# Reading a minibinder interface with a CENP-V/GFA domain-containing protein

The starting design is a helical minibinder of 73 residues, modelled against a CENP-V/GFA domain-containing protein.

Target sequence: MSQTFHGSCLCGALHYRLSSPPRALSHCHCGQCRKAHGAAFASYGSVPVADLHIDHGADLLAAFRSSPAVLRRFCSRCGSPLFWSRSEGEFADWVSVALGSLDTPFPAAKQKHVQVASMACWCRIADDWPRFD

Starting binder: GNEEDLENVVSFYEDEFDFLDELYEILKKNKGKMSAKDISKEFYRLARKSKNYKEYKKSMLKKVLRIILKILS

Predicted structure:
Amino acid sequence: MSQTFHGSCLCGALHYRLSSPPRALSHCHCGQCRKAHGAAFASYGSVPVADLHIDHGADLLAAFRSSPAVLRRFCSRCGSPLFWSRSEGEFADWVSVALGSLDTPFPAAKQKHVQVASMACWCRIADDWPRFD
Amino acid sequence: GNEEDLENVVSFYEDEFDFLDELYEILKKNKGKMSAKDISKEFYRLARKSKNYKEYKKSMLKKVLRIILKILS
């Protein structure tokens, strides 16, 4: 039986649910992700676009096109980053969810670090998950 | 990079296609030594060997192979 996963923004006005578990968990250390999240890296998990549903507050969902193919969506009221997606390419039918916005417990699964060549100079990876430049 | 993208496609589809972990290890071991024809042969060999093969959606299986070949091209 598949579990439904729920998430929300910091102010609580925007709620979404996932009808399948997030996959391909990644910690992205690129400069755009660091700026977008105000953090050492952004943690994402991905679902098919068809499995993401906005239950409340869809009118608050704002978007920033950070490159020609990349859309970053966030709550316009509180600024919480929520989704990352591509408009083209082999993964355009998937959406990445900012894992910090999930409210449903999500058990540990295989993870990876990506874009580590861009890692913040004040950050150190302490786990043994695979790393990709 | 190609290794990251390959790991992503395996992670995206391994629940549907249980042979993809074994394929990933073979592709890693033979990095740069397998032609598109070799990769396709190995892909279908492992898929047909799986006890779940008759349950696989064949259109999705073809899609996954296409993605893998594009990543490694």

Helix 1 supplies most of the interface. Binder E3, E4 and E7 rest on target F132, E7 and N8 engage target K112, and F12 nestles among target A24, S46, F91 and W94. Helices 2 and 4 add salt bridges.

All structures are computed, and every outcome reflects a prediction model's score for the interface rather than a measurement. Each candidate derives from the best design so far, the parent, and residues are the binder's unless assigned to the target.

## Candidate 1

Q: What does N8→E do?

A: It is inferior by the score. Position 8 trades its hydrogen bond to target K112 for a salt bridge with target R86, and F12 loses its backbone hydrogen bond to target R23. The new charge pair apparently cannot compensate.

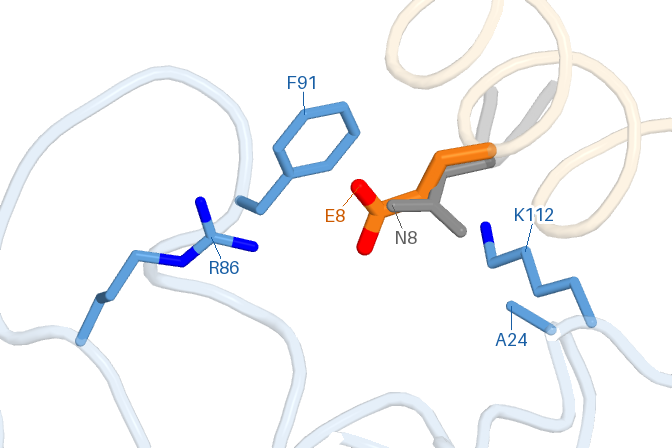
N8→E, with the old side chain gray, the new one orange and target A24, R86, F91 and K112 blue. Dashes in these pictures mark polar contacts in a single prediction; a bond that most other predictions lack is treated as absent in the text.

## Candidate 2

Q: How does S11→K + D21→S fare?

A: It underperforms badly in silico and cannot be placed reliably. In the parent, S11 touches target A24 and D21 pairs with target K110. Adding positive charge while removing an acid may suit this lysine-bearing surface poorly.

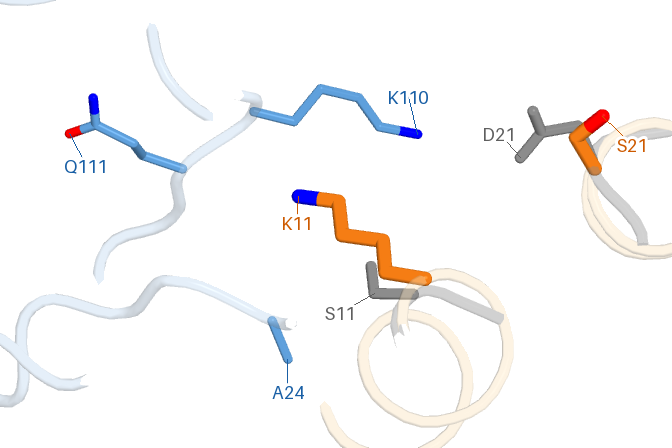
S11→K + D21→S, overlaid on the parent's pose beside target A24, K110 and Q111.

## Candidate 3

Q: What follows from E4→I?

A: The modelled interface deteriorates. Glutamate lies against target V114 and F132, whereas isoleucine meets target F91 instead. Making a side chain hydrophobic does not guarantee that it stays on a hydrophobic patch.

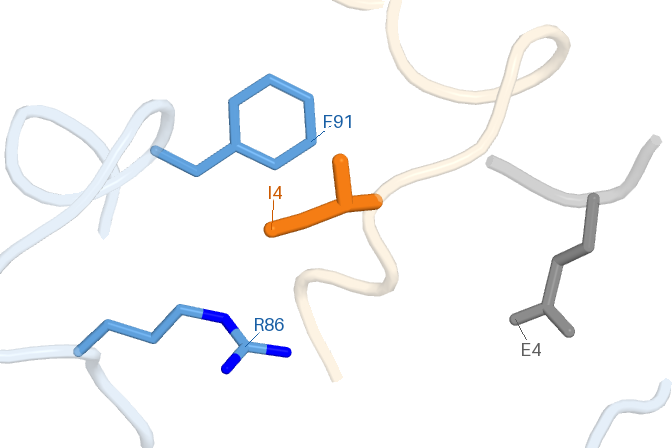
E4→I near target R86 and F91, with the parent overlaid on the new pose.

## Candidate 4

Q: What about D21→Y, on helix 2?

A: This is expected to be a weaker binder. Tyrosine gives up the salt bridge to target K110, lying against target P130 and F132 and hydrogen bonding to the backbone of target R131. The binder shifts, and despite new contacts from V10 and S11, it loses E4's packing and E7's salt bridge, probably a poor exchange.

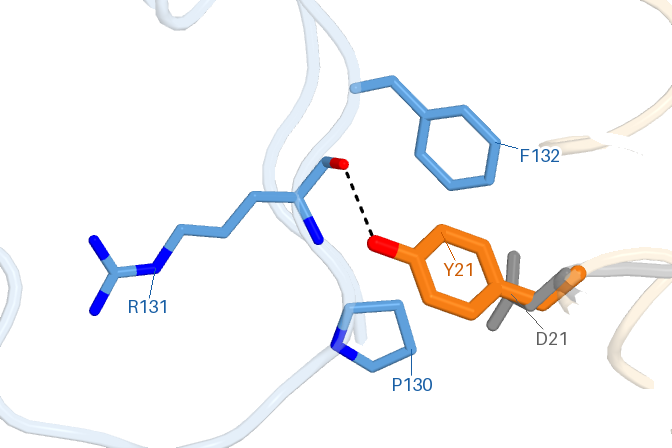
D21→Y near target P130, R131 and F132, with the parent overlaid on the new pose.

## Candidate 5

Q: Where does D5→Q + Y13→F lead?

A: The calculation strongly disfavors it, and no dependable pose emerges. In the parent, D5 touches target F91 and Y13 hydrogen bonds to target W94. Removing the tyrosine hydroxyl may matter, but neither mutation is tested alone.

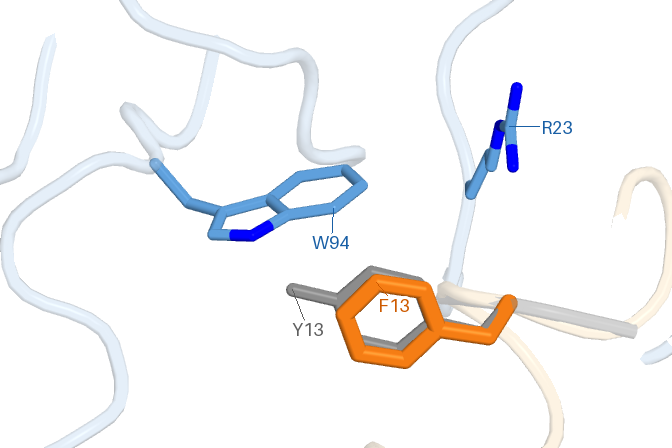
Y13→F, overlaid on the parent's pose beside target R23 and W94.

## Candidate 6

Q: How does F12→D + I67→Y compare?

A: It is far inferior by the score, with its placement uncertain. Aspartate puts a charge where F12 meets target F91 and W94, which is probably costly. Replacing I67, which leans on target E90, may contribute too.

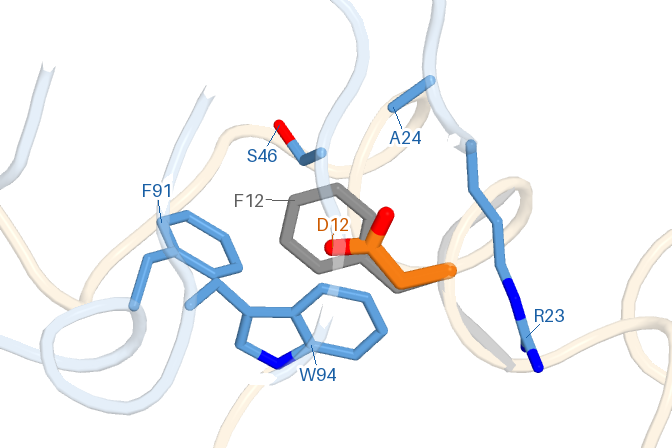
F12→D, overlaid on the parent's pose among target A24, S46, F91 and W94.

## Candidate 7

Q: What happens with I71→E, on helix 4?

A: It underperforms in silico. Isoleucine only grazes target F91, and glutamate finds no lasting partner, so the contacts leave this result unexplained.

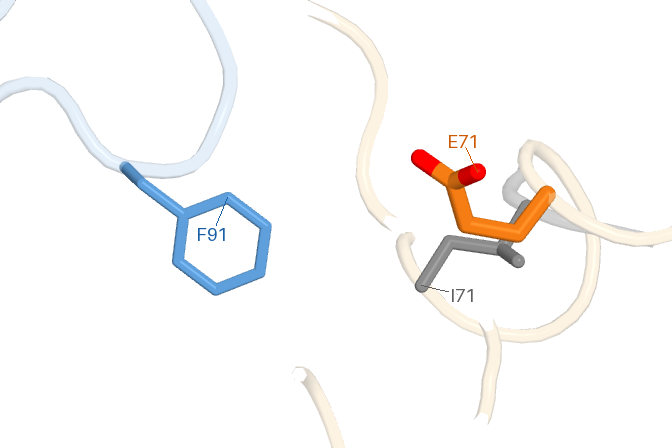
I71→E beside target F91.

## Candidate 8

Q: What should we expect of E4→L?

A: A weaker binder is predicted. Leucine leaves target V114 and F132 for target E90 and F91. N2 gains contacts, and D5 replaces E7 in the salt bridge to target K112. As with isoleucine, leaving the original patch seems costly.

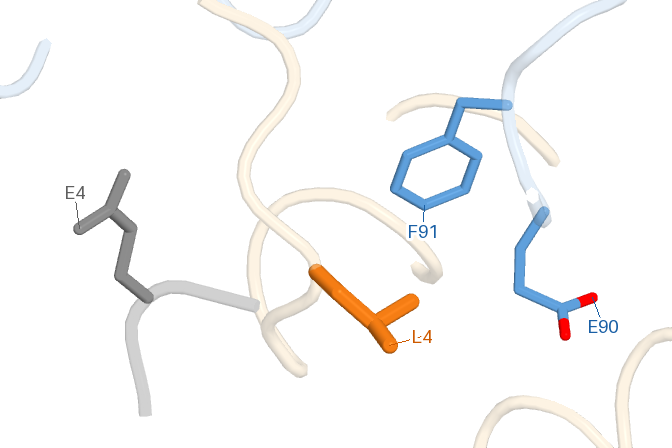
E4→L near target E90 and F91, with the parent overlaid on the new pose.

## Candidate 9

Q: What comes of E4→D + N8→H?

A: The modelled interface deteriorates. The shorter D4 keeps target F132 and pairs with target K112, but loses target V114. Histidine preserves the hydrogen bond to that lysine and adds packing. Extra contacts need not make a better design.

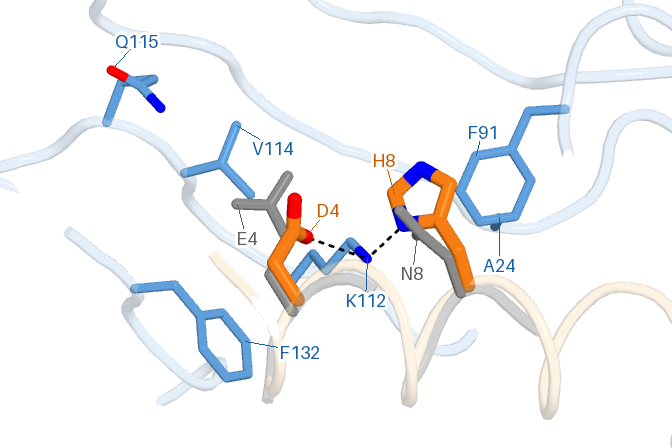
E4→D + N8→H among target A24, F91, K112, V114 and F132.

## Candidate 10

Q: What does the charge reversal E7→K do?

A: It is expected to be a much weaker binder, with no trustworthy pose. E7 forms a salt bridge with target K112, so lysine plausibly turns attraction into repulsion.

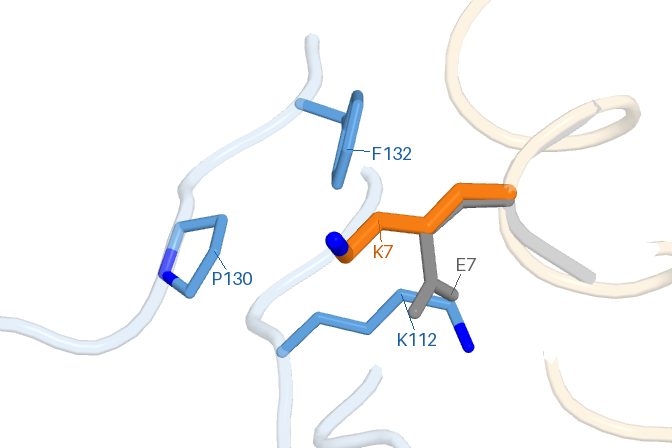
E7→K, overlaid on the parent's pose beside target K112, P130 and F132.

## Candidate 11

Q: How does F12→I + E14→W perform?

A: It is heavily disfavored by the calculation, and its placement is unresolved. The pair removes both the ring against target F91 and W94 and an acid paired with target K110. Either loss could be responsible.

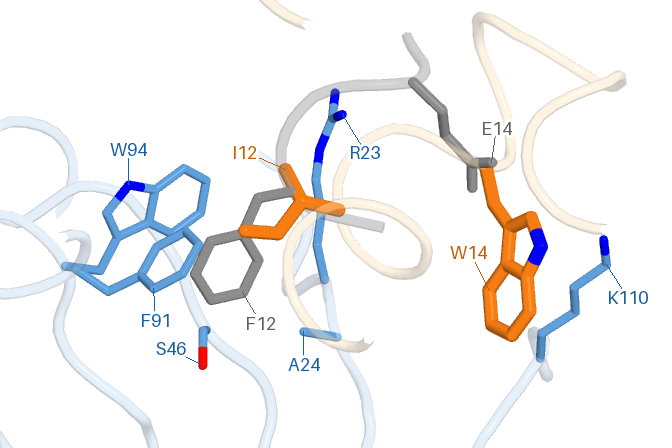
F12→I + E14→W with target A24, F91, W94 and K110.

## Candidate 12

Q: And E4→W + D15→E?

A: It is about level by the score, and the parent stays. Tryptophan keeps the packing on target V114 and F132, while either acid at position 15 only brushes target R23. This suggests that position 4 needs that packing more than a charge.

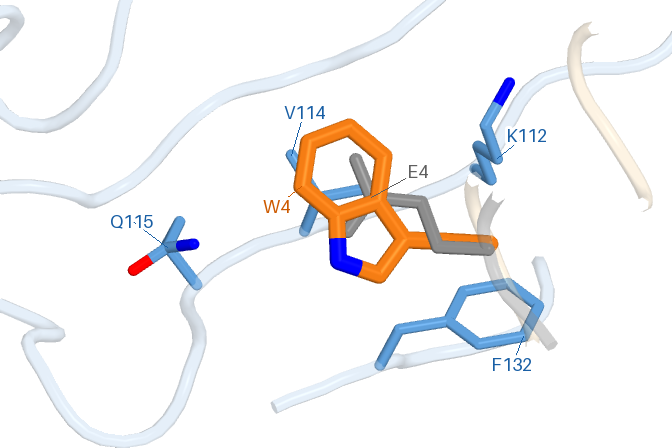
E4→W beside target K112, V114 and F132.

## Candidate 13

Q: What is the effect of E3→D + E4→P?

A: The pair underperforms in silico. Both positions leave target F132, D3 for a salt bridge with target R86 and P4 for target F91. D5 again takes over E7's salt bridge, echoing the rearrangement in candidate 8.

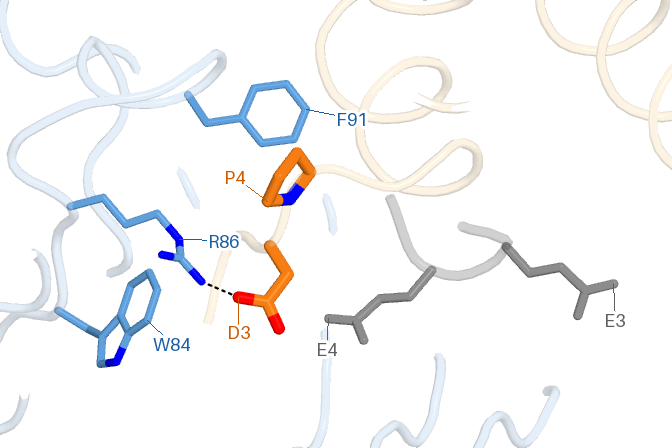
E3→D + E4→P near target W84, R86 and F91, with the parent overlaid on the new pose.

## Candidate 14

Q: How does F12→V fare?

A: It is inferior by the score. Valine keeps the backbone hydrogen bond and touches target W94, but no longer reaches target A24, S46 or F91. Y13 also loses target W94. Valine appears too small for this site.

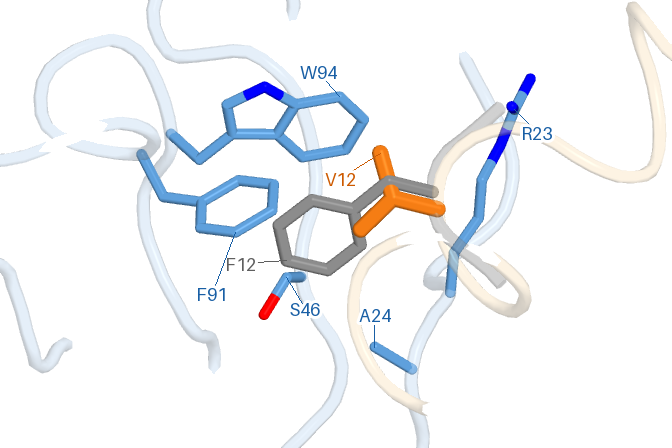
F12→V among target R23, A24, S46, F91 and W94.

## Candidate 15

Q: What happens with E7→Y + F12→L?

A: The modelled interface improves, and this becomes the parent. Tyrosine forfeits the salt bridge but spreads across target K110, K112, P130 and F132, hydrogen bonding to the backbone of target Q111. Leucine retains target A24, F91 and W94, while V10, S11 and E14 gain packing on target K110. The broader contact may explain the gain, though neither mutation can be credited alone.

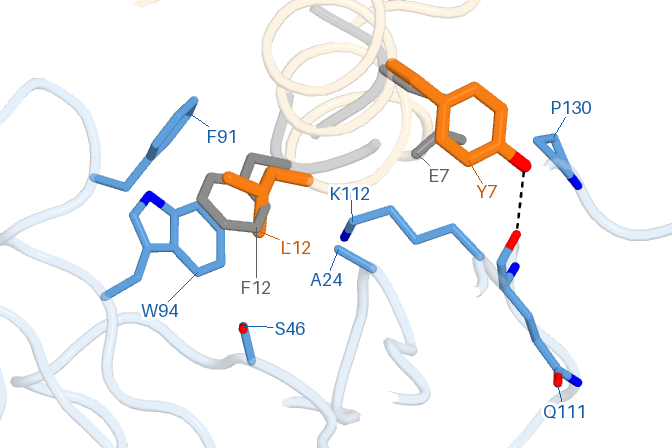
E7→Y + F12→L among target A24, F91, W94, Q111, K112 and P130.

## Candidate 16

Q: What does E4→L + V10→L do to this parent?

A: It underperforms by a wide margin in silico. L4 stays on target V114 and F132 this time, but E3 slips off. Positions 7 and 10 lose target K110, and Y7's hydrogen bond disappears, so a disturbed seat for the tyrosine may be the cause.

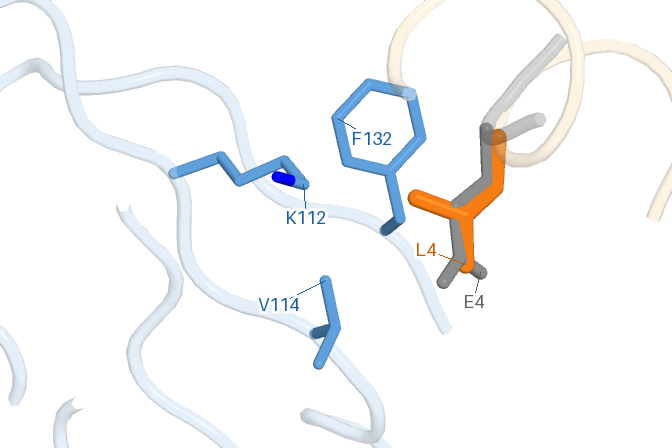
E4→L beside target K112, V114 and F132.

## Candidate 17

Q: Where does Y7→L + V9→Y lead?

A: A much weaker binder is expected. Position 9 still touches target F91, but L7 keeps only target K112 and F132, lacking tyrosine's reach and hydroxyl. V10 and S11 lose target K110, and Y13 loses its hydrogen bond. This fits an important role for Y7 without isolating it.

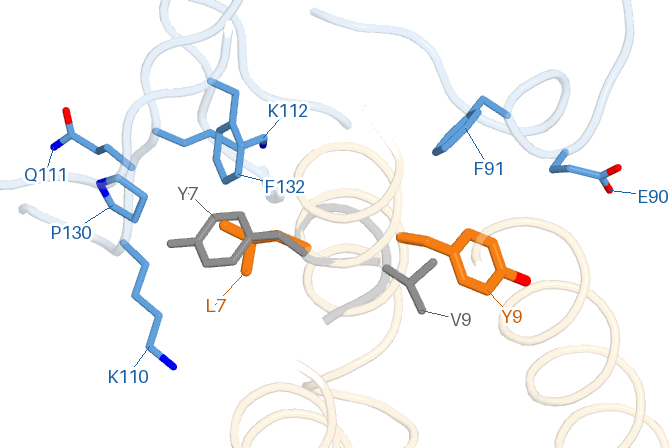
Y7→L + V9→Y among target F91, K110, Q111, K112 and F132.

## Candidate 18

Q: What follows from S11→A?

A: It outperforms the parent in silico and is carried forward. Alanine touches target A24 and K110 just as serine does, so the contacts offer no clear reason. Perhaps a small nonpolar, helix-favoring residue sits more comfortably here.

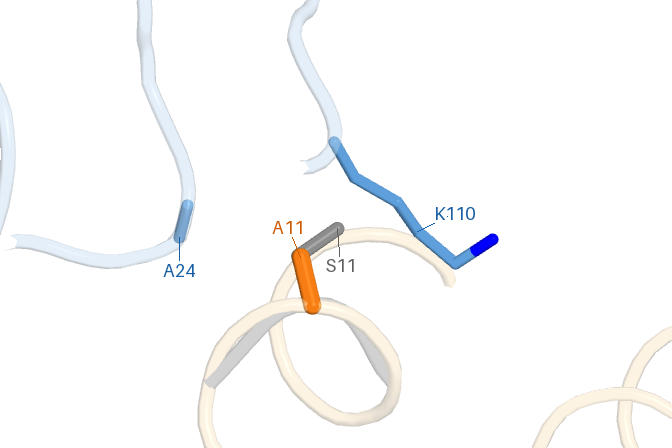
S11→A beside target A24 and K110.

## Candidate 19

Q: How does A11→D compare?

A: The calculation disfavors it. Aspartate gains salt bridges to target K110 and K112, but Y7 loses its hydrogen bond, V10 leaves target K110, and contacts with target R23 reshuffle. The charge pairs seem to cost the neighbors more than they return.

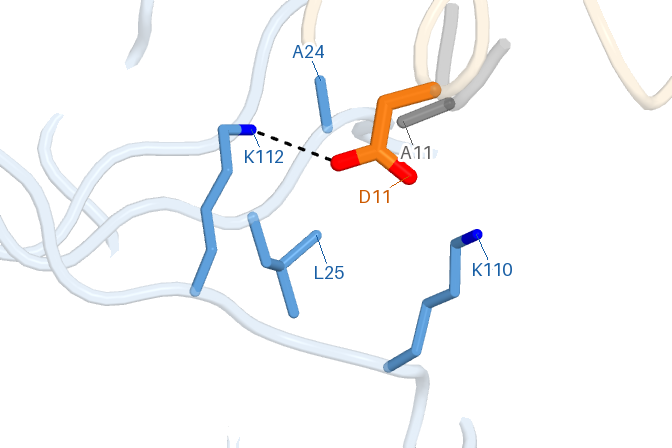
A11→D beside target A24, K110 and K112.

## What the target wants

The best design is candidate 18, which carries E7→Y + S11→A + F12→L. It is far superior to the start by the score, and its interface is predicted with confidence.

Final binder: GNEEDLYNVVALYEDEFDFLDELYEILKKNKGKMSAKDISKEFYRLARKSKNYKEYKKSMLKKVLRIILKILS

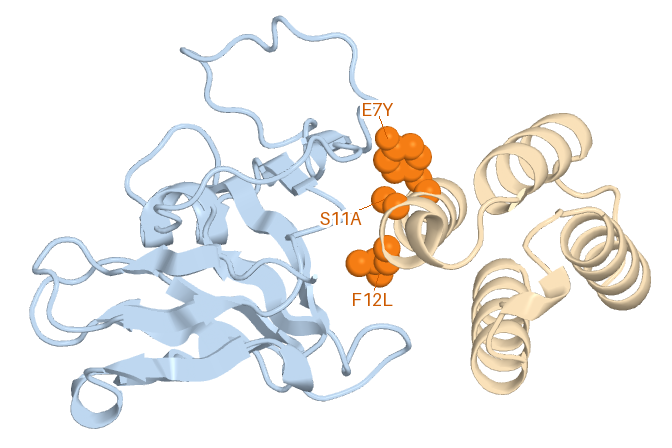
The final complex, with the target pale blue, the binder pale orange and the mutated side chains as orange spheres.

The predictions favor a binder whose first helix spans two patches. Against target A24, F91 and W94, they favor leucine or phenylalanine at position 12, supported by Y13 and a small alanine at 11. Against target K110, K112 and F132, they favor tyrosine at 7, introduced together with L12, alongside N8 and V10. Position 4 does best resting on target V114 and F132, as glutamate and tryptophan do.

Around these patches, the favored design keeps complementary charges: E14, D15 and D21 facing target R23 or K110, K63 facing target D93, and K70 facing target E90. The predictions argue against lysine at 7, valine at 12, acids at 8, 11 or 71, and mutations that gain new contacts by displacing established ones.